The target was a cytidylate kinase-like family protein from a Verrucomicrobiota bacterium, possibly a single domain of it. The site combined several helices with a short strand and neighbouring loops, and the binder was a nanobody.

Target sequence: MFTEPVDFLKNYLRAVSHSGTRPGNPPMPAVAISRESGAGALTIATLVAKELDVKCSGDPSRSWTVLDQNLVTKILEDHSLSKRIGEFMPEDRRFPLSESFEFLLGLHPRSGMLREFAKHTIRKLAMTGNVILVGRGAAIITAQLPYVLRVRLVAPFDFRVRNFARSHGITEENAVRIVRANDAARRRYVRAYLNVDVTEPSHYDLVINTGSNGFERVARIICAAVEDLVWRERGQNLAAASD

Starting nanobody: QVQLVESGGGLVQAGDSLRLSCAASGRTFLLITMAWFRQAPGKEREFVAAISLSGGSTYYADSVRGRFTISKDNAKNTVNLRMNSLKSEDTAIYYCAAGPANIKLLAQNPGLADYWGQGTQVTVSS

Predicted structure:
Amino acid sequence: MFTEPVDFLKNYLRAVSHSGTRPGNPPMPAVAISRESGAGALTIATLVAKELDVKCSGDPSRSWTVLDQNLVTKILEDHSLSKRIGEFMPEDRRFPLSESFEFLLGLHPRSGMLREFAKHTIRKLAMTGNVILVGRGAAIITAQLPYVLRVRLVAPFDFRVRNFARSHGITEENAVRIVRANDAARRRYVRAYLNVDVTEPSHYDLVINTGSNGFERVARIICAAVEDLVWRERGQNLAAASD
Amino acid sequence: QVQLVESGGGLVQAGDSLRLSCAASGRTFLLITMAWFRQAPGKEREFVAAISLSGGSTYYADSVRGRFTISKDNAKNTVNLRMNSLKSEDTAIYYCAAGPANIKLLAQNPGLADYWGQGTQVTVSS
């Protein structure tokens, strides 16, 4: 039942590609979320997935998945990439390969190839449809793909600190340091990896303040935008069929 | 943090029915799918059934389709597995799993489960 790490990614891509690649079907959209730490991205992504799942009732091939940072990292590290990195550092295999994708990309002598492989994998995940990708530069990486809604979630710093502290059961003083460190690390990661400023609004279809709108309202806005993408393609398909 | 606790296992005769329950507690809001897996002695853990917690869509392994029914009780954060027409090959430890992957994805990729229960033994005697 459980497979080897390499087989995991192959099995995943086979399952979603078989479901989402049938010719003539409506497009299966995806959402790519960039966020400031503490803006509520995982909660909002989950709300969106749950709402869209209700609308898919009865068809498991159209179910939604939230691919958060950890899940994306597992998929990327589960590929033969993890084995190759381990082979190049045999004497010091105690580095946890799951700690950071940036670690994998930065330490390998062929880091350019690893970066392009990671980009390709993220694009393929987005193209399978009915996925919400959170972080890992997905919103930048998917910019040229059709039917991907690119969203950045922001909020005032004080709000983000309080939300982060509550969510993780820590003091606001500790949350201040972590929120700042996380946002700085994400900006450095995207700058180094993708050569852009992650905060530049023009990368995104939507930039939404989650502190002033509340998480449920933000999820409804995102769901409406996803439905708009699907509706426009359906209209184009109907017009083409009438010719 | 989510905790999953299975219950309802036991010893039954071939042809009997049994109902397993999995109760989820803690920060369960982030869960999208709950599923049952089983592991027979000397074999690898295999998928049994999964359910979408919001949409109610279900998915079954071929070996149990038509005999087993997965259902949810959202008020109690509980997922049930009704097992009818039990066979000796259904003997296994049954595990509850949960996470953010959709039902088919979790079925085919158990490593995507964020949470696992400790398991409950089901034994079917001939």

All structures and effects of sequence changes described here were computed, not measured. Residues are numbered sequentially along each chain, without an antibody numbering scheme. Every change was made in the nanobody, on the best design up to that point, called the parent sequence.

## Variant 1: L30P/N102S

L30P/N102S was predicted to be highly detrimental to binding. In the parent, L30 of CDR1 rested against target L42 and T46, while N102 of CDR3 hydrogen-bonded to target S63 and T65. The variant could not be placed reliably. Proline restricts the backbone and serine has a shorter reach than asparagine, so either could have been responsible.

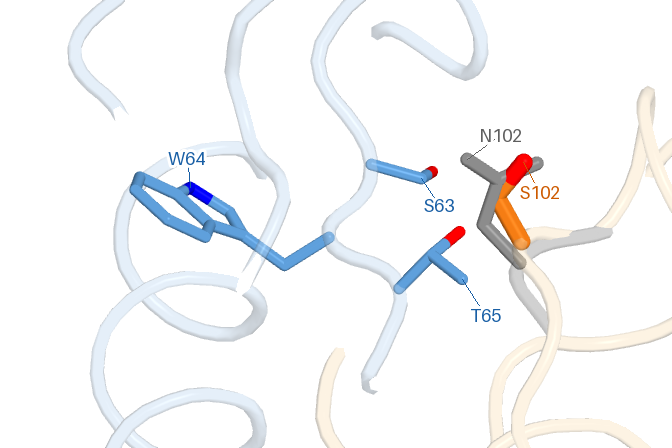
N102S overlaid on the parent's pose near target S63, W64 and T65, with the old side chain gray, the new one orange and target residues blue. These views use one predicted model apiece and draw its polar contacts as dashes; a bond that most other predictions lack is treated as absent in the text.

## Variant 2: S54E

S54E strongly disfavored predicted binding. The CDR2 serine had lain against target K50, and with glutamate no dependable pose emerged. Although glutamate can pair with lysine, target D53 was also nearby, so crowding or charge repulsion may have prevailed.

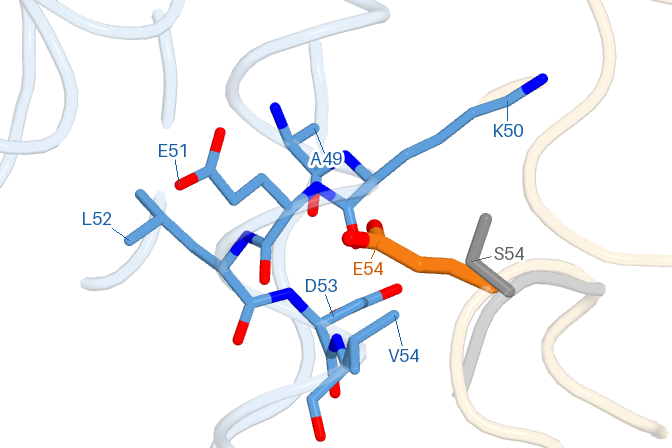
S54E overlaid on the parent's pose beside target residues A49 to V54.

## Variant 3: L31Y/I103V

L31Y/I103V behaved as a severely compromised binder in the model. L31 of CDR1 had only grazed target K50, and I103 of CDR3 had packed against target P60. The variant's position was too uncertain to distinguish a poorly fitting tyrosine from weaker packing by the smaller valine.

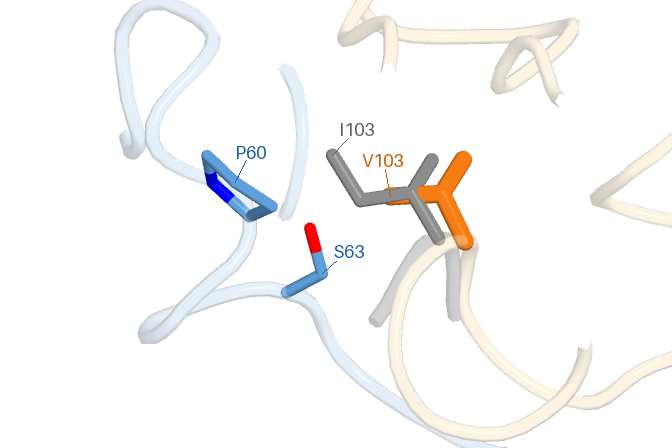
I103V with target P60 and S63.

## Variant 4: S54A

The S54A form was predicted to perform better than the parent and was carried forward. Alanine sat against target K50, as serine had. Together with the glutamate result, this suggested that a small, nonpolar group suited a spot beside the lysine's hydrocarbon stem.

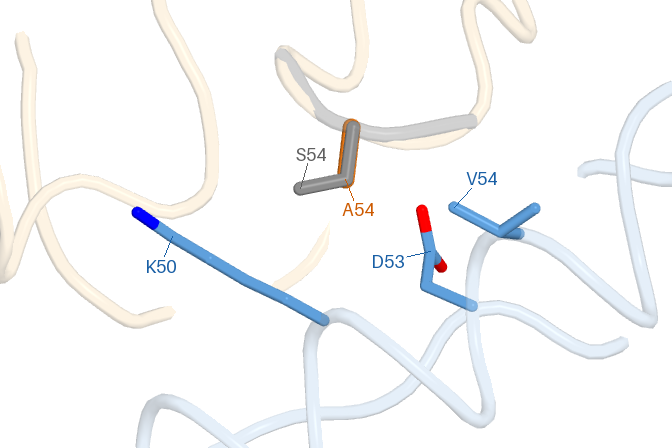
S54A with target K50, D53 and V54.

## Variant 5: Q108W/A113D

Predicted binding after Q108W/A113D was much weaker. In CDR3, Q108 had leaned on target A15, and A113 had brushed target K74. No trustworthy complex was obtained, leaving both tryptophan's bulk and aspartate's charge as possible causes.

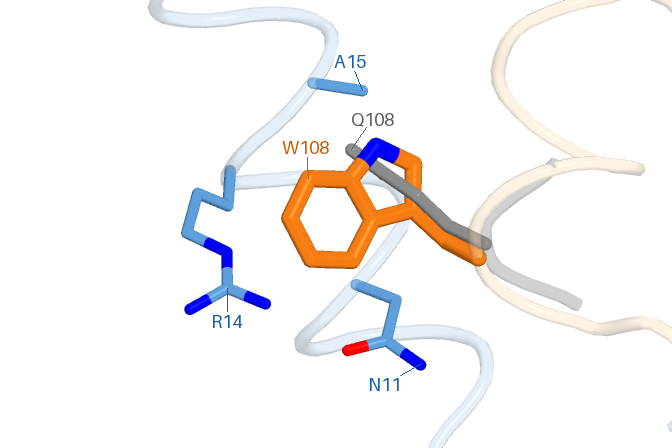
Q108W with target N11, R14 and A15.

## Variant 6: P100R

P100R was predicted to benefit binding and joined the parent sequence. The CDR3 proline had made a backbone-to-backbone hydrogen bond with V66 on the target's strand. Arginine kept it, packed against V66 and formed a salt bridge with target D68. Its long stem and charged tip plausibly suited this pairing of hydrophobic and acidic residues. Elsewhere, binder N102 gained packing with target W64, and binder G111 a backbone hydrogen bond to target K74.

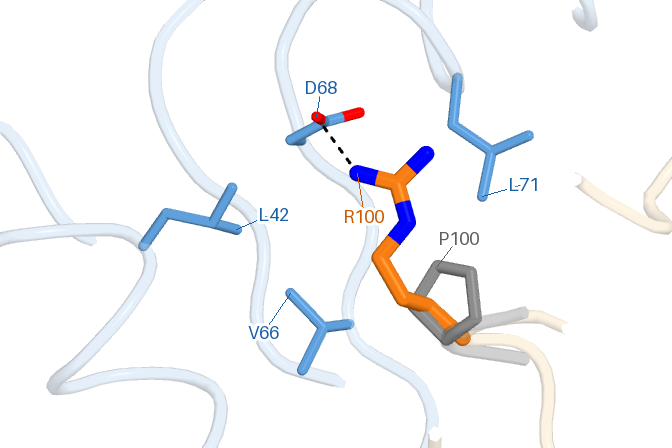
P100R with target L42, V66, D68 and L71.

## Variant 7: L30N

L30N disfavored binding in the prediction. Leucine had packed against target L42, whereas asparagine only skimmed L42 and T46, probably because a polar amide suited this hydrophobic spot poorly. Binder R100 also lost its backbone bond with target V66. New contacts from binder N109 to target Y12 and binder A113 to target K74 apparently did not compensate.

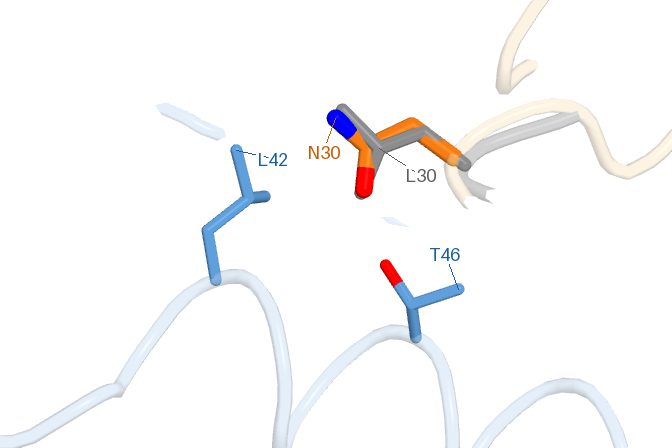
L30N with target L42 and T46.

## Variant 8: F29Y/Q108L

F29Y/Q108L was modelled as a poorer binder. In CDR1, tyrosine preserved phenylalanine's packing on target T43 and its backbone hydrogen bond to target K50. L108 met target N11, where glutamine had no consistent contact in this parent, while binder N102 lost its packing with target W64. These shifts did not reveal which change was costly.

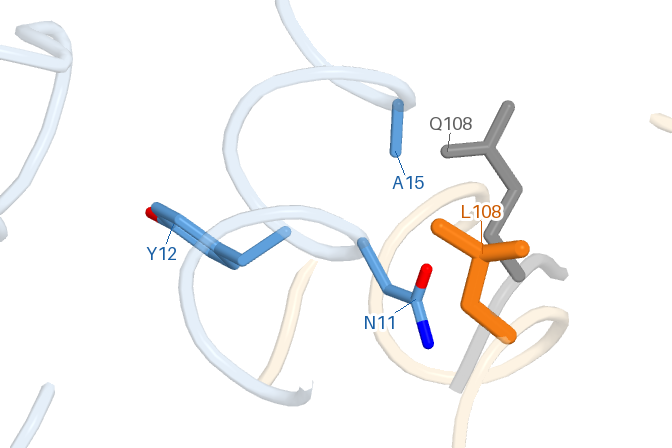
Q108L with target N11, Y12 and A15.

## Variant 9: R100H

The R100H form was predicted to perform far worse than the parent. Histidine retained the backbone bond and packing with target V66 and added packing with L42, but the salt bridge to D68 disappeared, as did binder N102's contact with target W64. Histidine's shorter, mostly uncharged ring may have fitted this space less well.

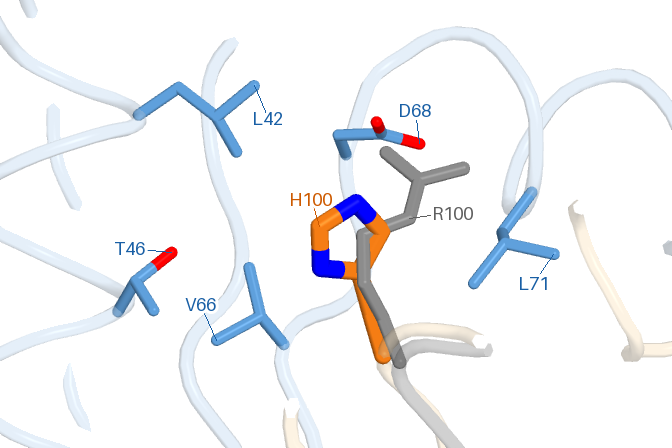
R100H with target L42, T46, V66, D68 and L71.

## Variant 10: N109D

Computed binding after N109D was much weaker. The CDR3 asparagine had lightly touched target F8, and aspartate held no lasting contact. Binder A113 gained a backbone bond to target K74, while binder N102 lost target W64. Since the two side chains are similar in shape, the likely cost was a negative charge beside an aromatic surface.

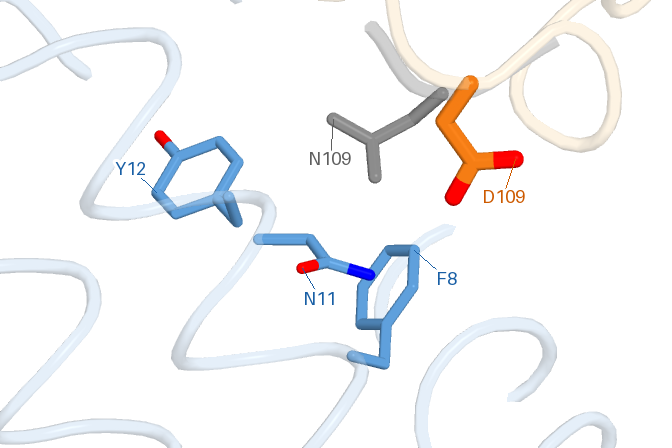
N109D with target F8, N11 and Y12.

## Variant 11: D114N

D114N was predicted to help binding and was retained. This CDR3 aspartate had no stable target contact, and asparagine only just reached target D68 and L71. Removing a negative charge near D68 may have relieved repulsion. Binder R100 gained packing with target L42, although binder R27 lost its hydrogen bond to target S167 and binder N102 its contact with target W64.

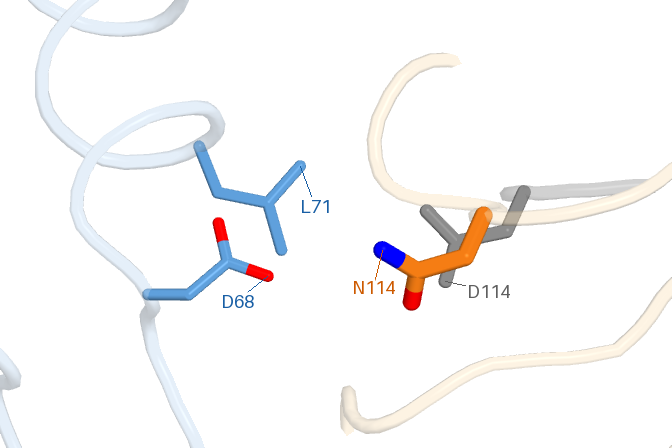
D114N with target D68 and L71.

## Variant 12: F29Y/S57T

F29Y/S57T favored predicted binding, and both changes entered the parent sequence. Y29 again reproduced phenylalanine's contacts. In CDR2, T57 kept serine's hydrogen bond to the backbone of target G58 and added packing against G58 and P60, as its extra methyl group might allow. The R27 and N102 contacts lost in the previous variant returned. Neither change was tested alone, so the gain belonged to the pair.

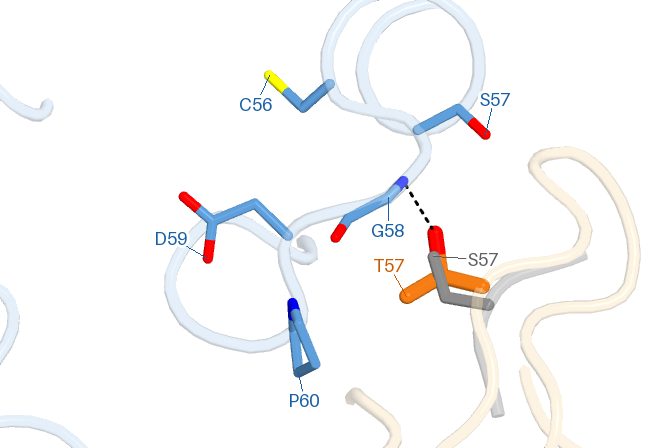
S57T with the target loop from C56 to P60.

## Variant 13: R100H

On the updated parent, R100H behaved as a badly compromised binder in the model. Histidine matched arginine's contacts with target L42 and V66 but lacked the D68 salt bridge. Binder R27 also lost target S167, and binder I32 lost target T46, suggesting that the disturbance extended to CDR1.

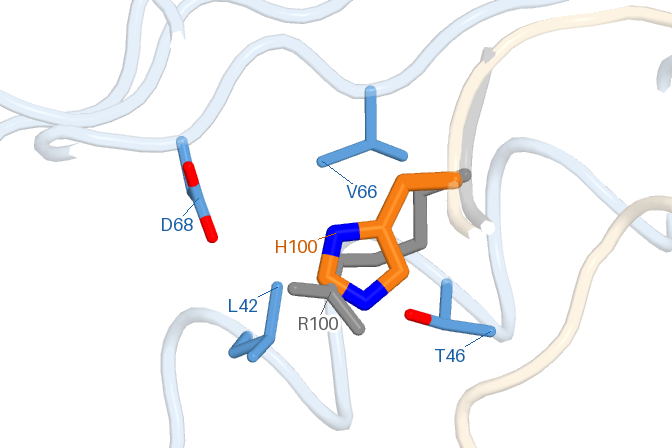
R100H with target L42, T46, V66 and D68.

## Variant 14: T57S/R100T

The T57S/R100T form was predicted to perform on a par with the parent, which stayed unchanged. Binder S57 scarcely reached target G58, giving up threonine's hydrogen bond and packing. T100 lost target L42 and D68 but kept the V66 contacts and added a side-chain hydrogen bond to the V66 backbone. That bond may have offset the losses. The salt bridge was therefore dispensable here, and its absence alone probably did not explain histidine's results.

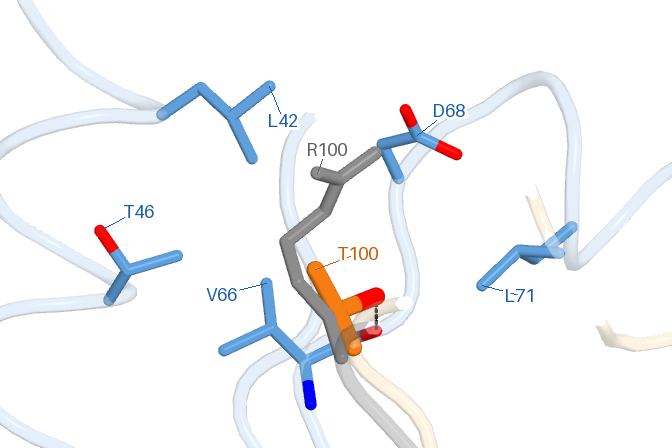
R100T with target L42, T46, V66, D68 and L71.

## Variant 15: L31N/R100N

Modelled binding after L31N/R100N was far weaker. N31 preserved leucine's backbone hydrogen bond to target K50. N100 kept the backbone bond and packing with target V66 but lost L42 and D68, without gaining threonine's extra bond. That difference could explain the drop, although L31N may have contributed.

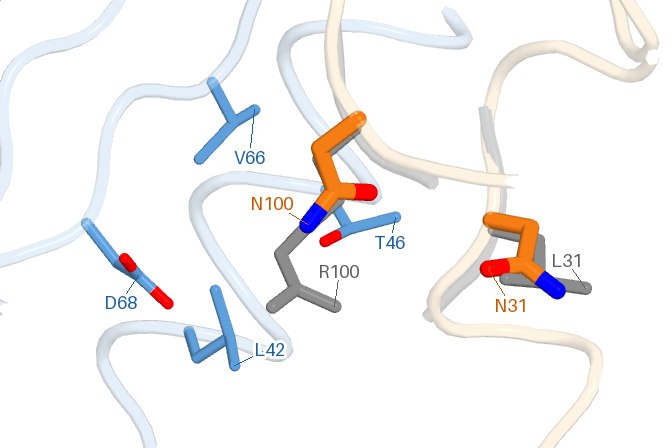
R100N and L31N, with target L42, T46, V66 and D68.

## Variant 16: R27Q/A113K

R27Q/A113K was predicted to be very harmful to binding. In CDR1, arginine had hydrogen-bonded to the backbone of target S167, which the shorter glutamine hardly reached. Neither alanine nor lysine at 113 made a persistent contact. The D114N design had improved despite losing the same bond, so the contacts did not fully explain this result.

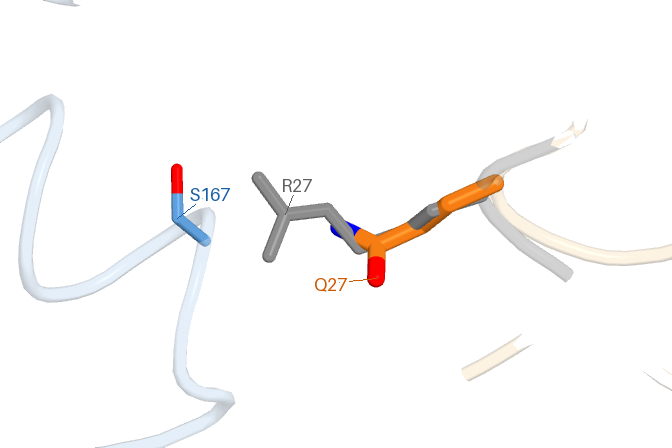
R27Q with target S167.

## Variant 17: L31W/I32F

L31W/I32F sharply disfavored predicted binding. The backbone of L31 had bonded to target K50, and its CDR1 neighbour I32 had nestled against target T46, A49 and V66. The variant yielded no credible pose, perhaps because one or both aromatic rings overfilled the space.

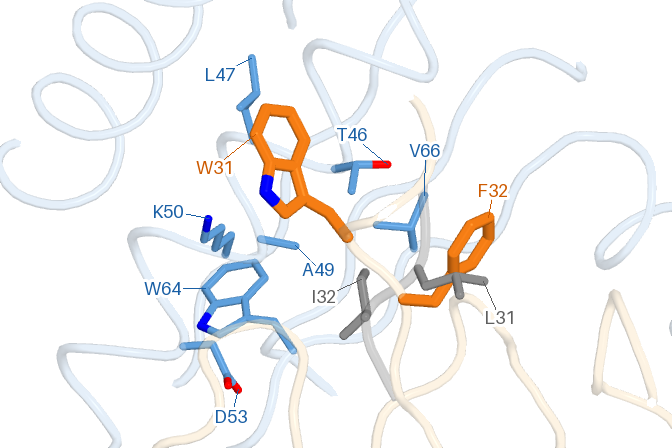
L31W/I32F with target T46, L47, A49, K50, D53, W64 and V66.

## The resulting design

The best design carried F29Y/S54A/S57T/P100R/D114N. It was predicted to bind far better than the starting nanobody, with a confidently modelled interface.

Final sequence: QVQLVESGGGLVQAGDSLRLSCAASGRTYLLITMAWFRQAPGKEREFVAAISLAGGTTYYADSVRGRFTISKDNAKNTVNLRMNSLKSEDTAIYYCAAGRANIKLLAQNPGLANYWGQGTQVTVSS

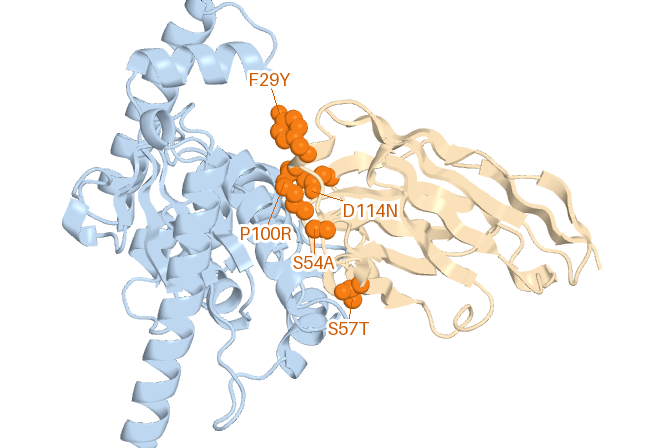
The whole final complex, with the target pale blue, the binder pale orange and the side chains that differ from the start as orange spheres.

The predictions favored a binder whose CDR3 held the target's strand, with position 100 bonded to the V66 backbone and N102 bonded to target S63 and T65. Position 100 did well with arginine reaching target D68, and threonine appeared workable. Binder L105 and L112 supplied hydrophobic packing against target Y12, F8 and I75. Neutral asparagine was preferred to aspartate at both 109 and 114.

Along the target helix from L42 to K50, the favored CDR1 offered an aromatic ring at 29, leucine at 30 and isoleucine at 32. CDR2 fared best with a small alanine at 54 against target K50, and with threonine at 57 against the G58 loop, though threonine's advantage was seen only alongside F29Y.

The predictions argued against acidic residues at binder positions 54, 109 and 114, asparagine at 30 and histidine at 100. Large aromatics at 31, 32 or 108, asparagine at 100 and replacements of R27, N102 or A113 also called for caution, although each was tested only together with another change.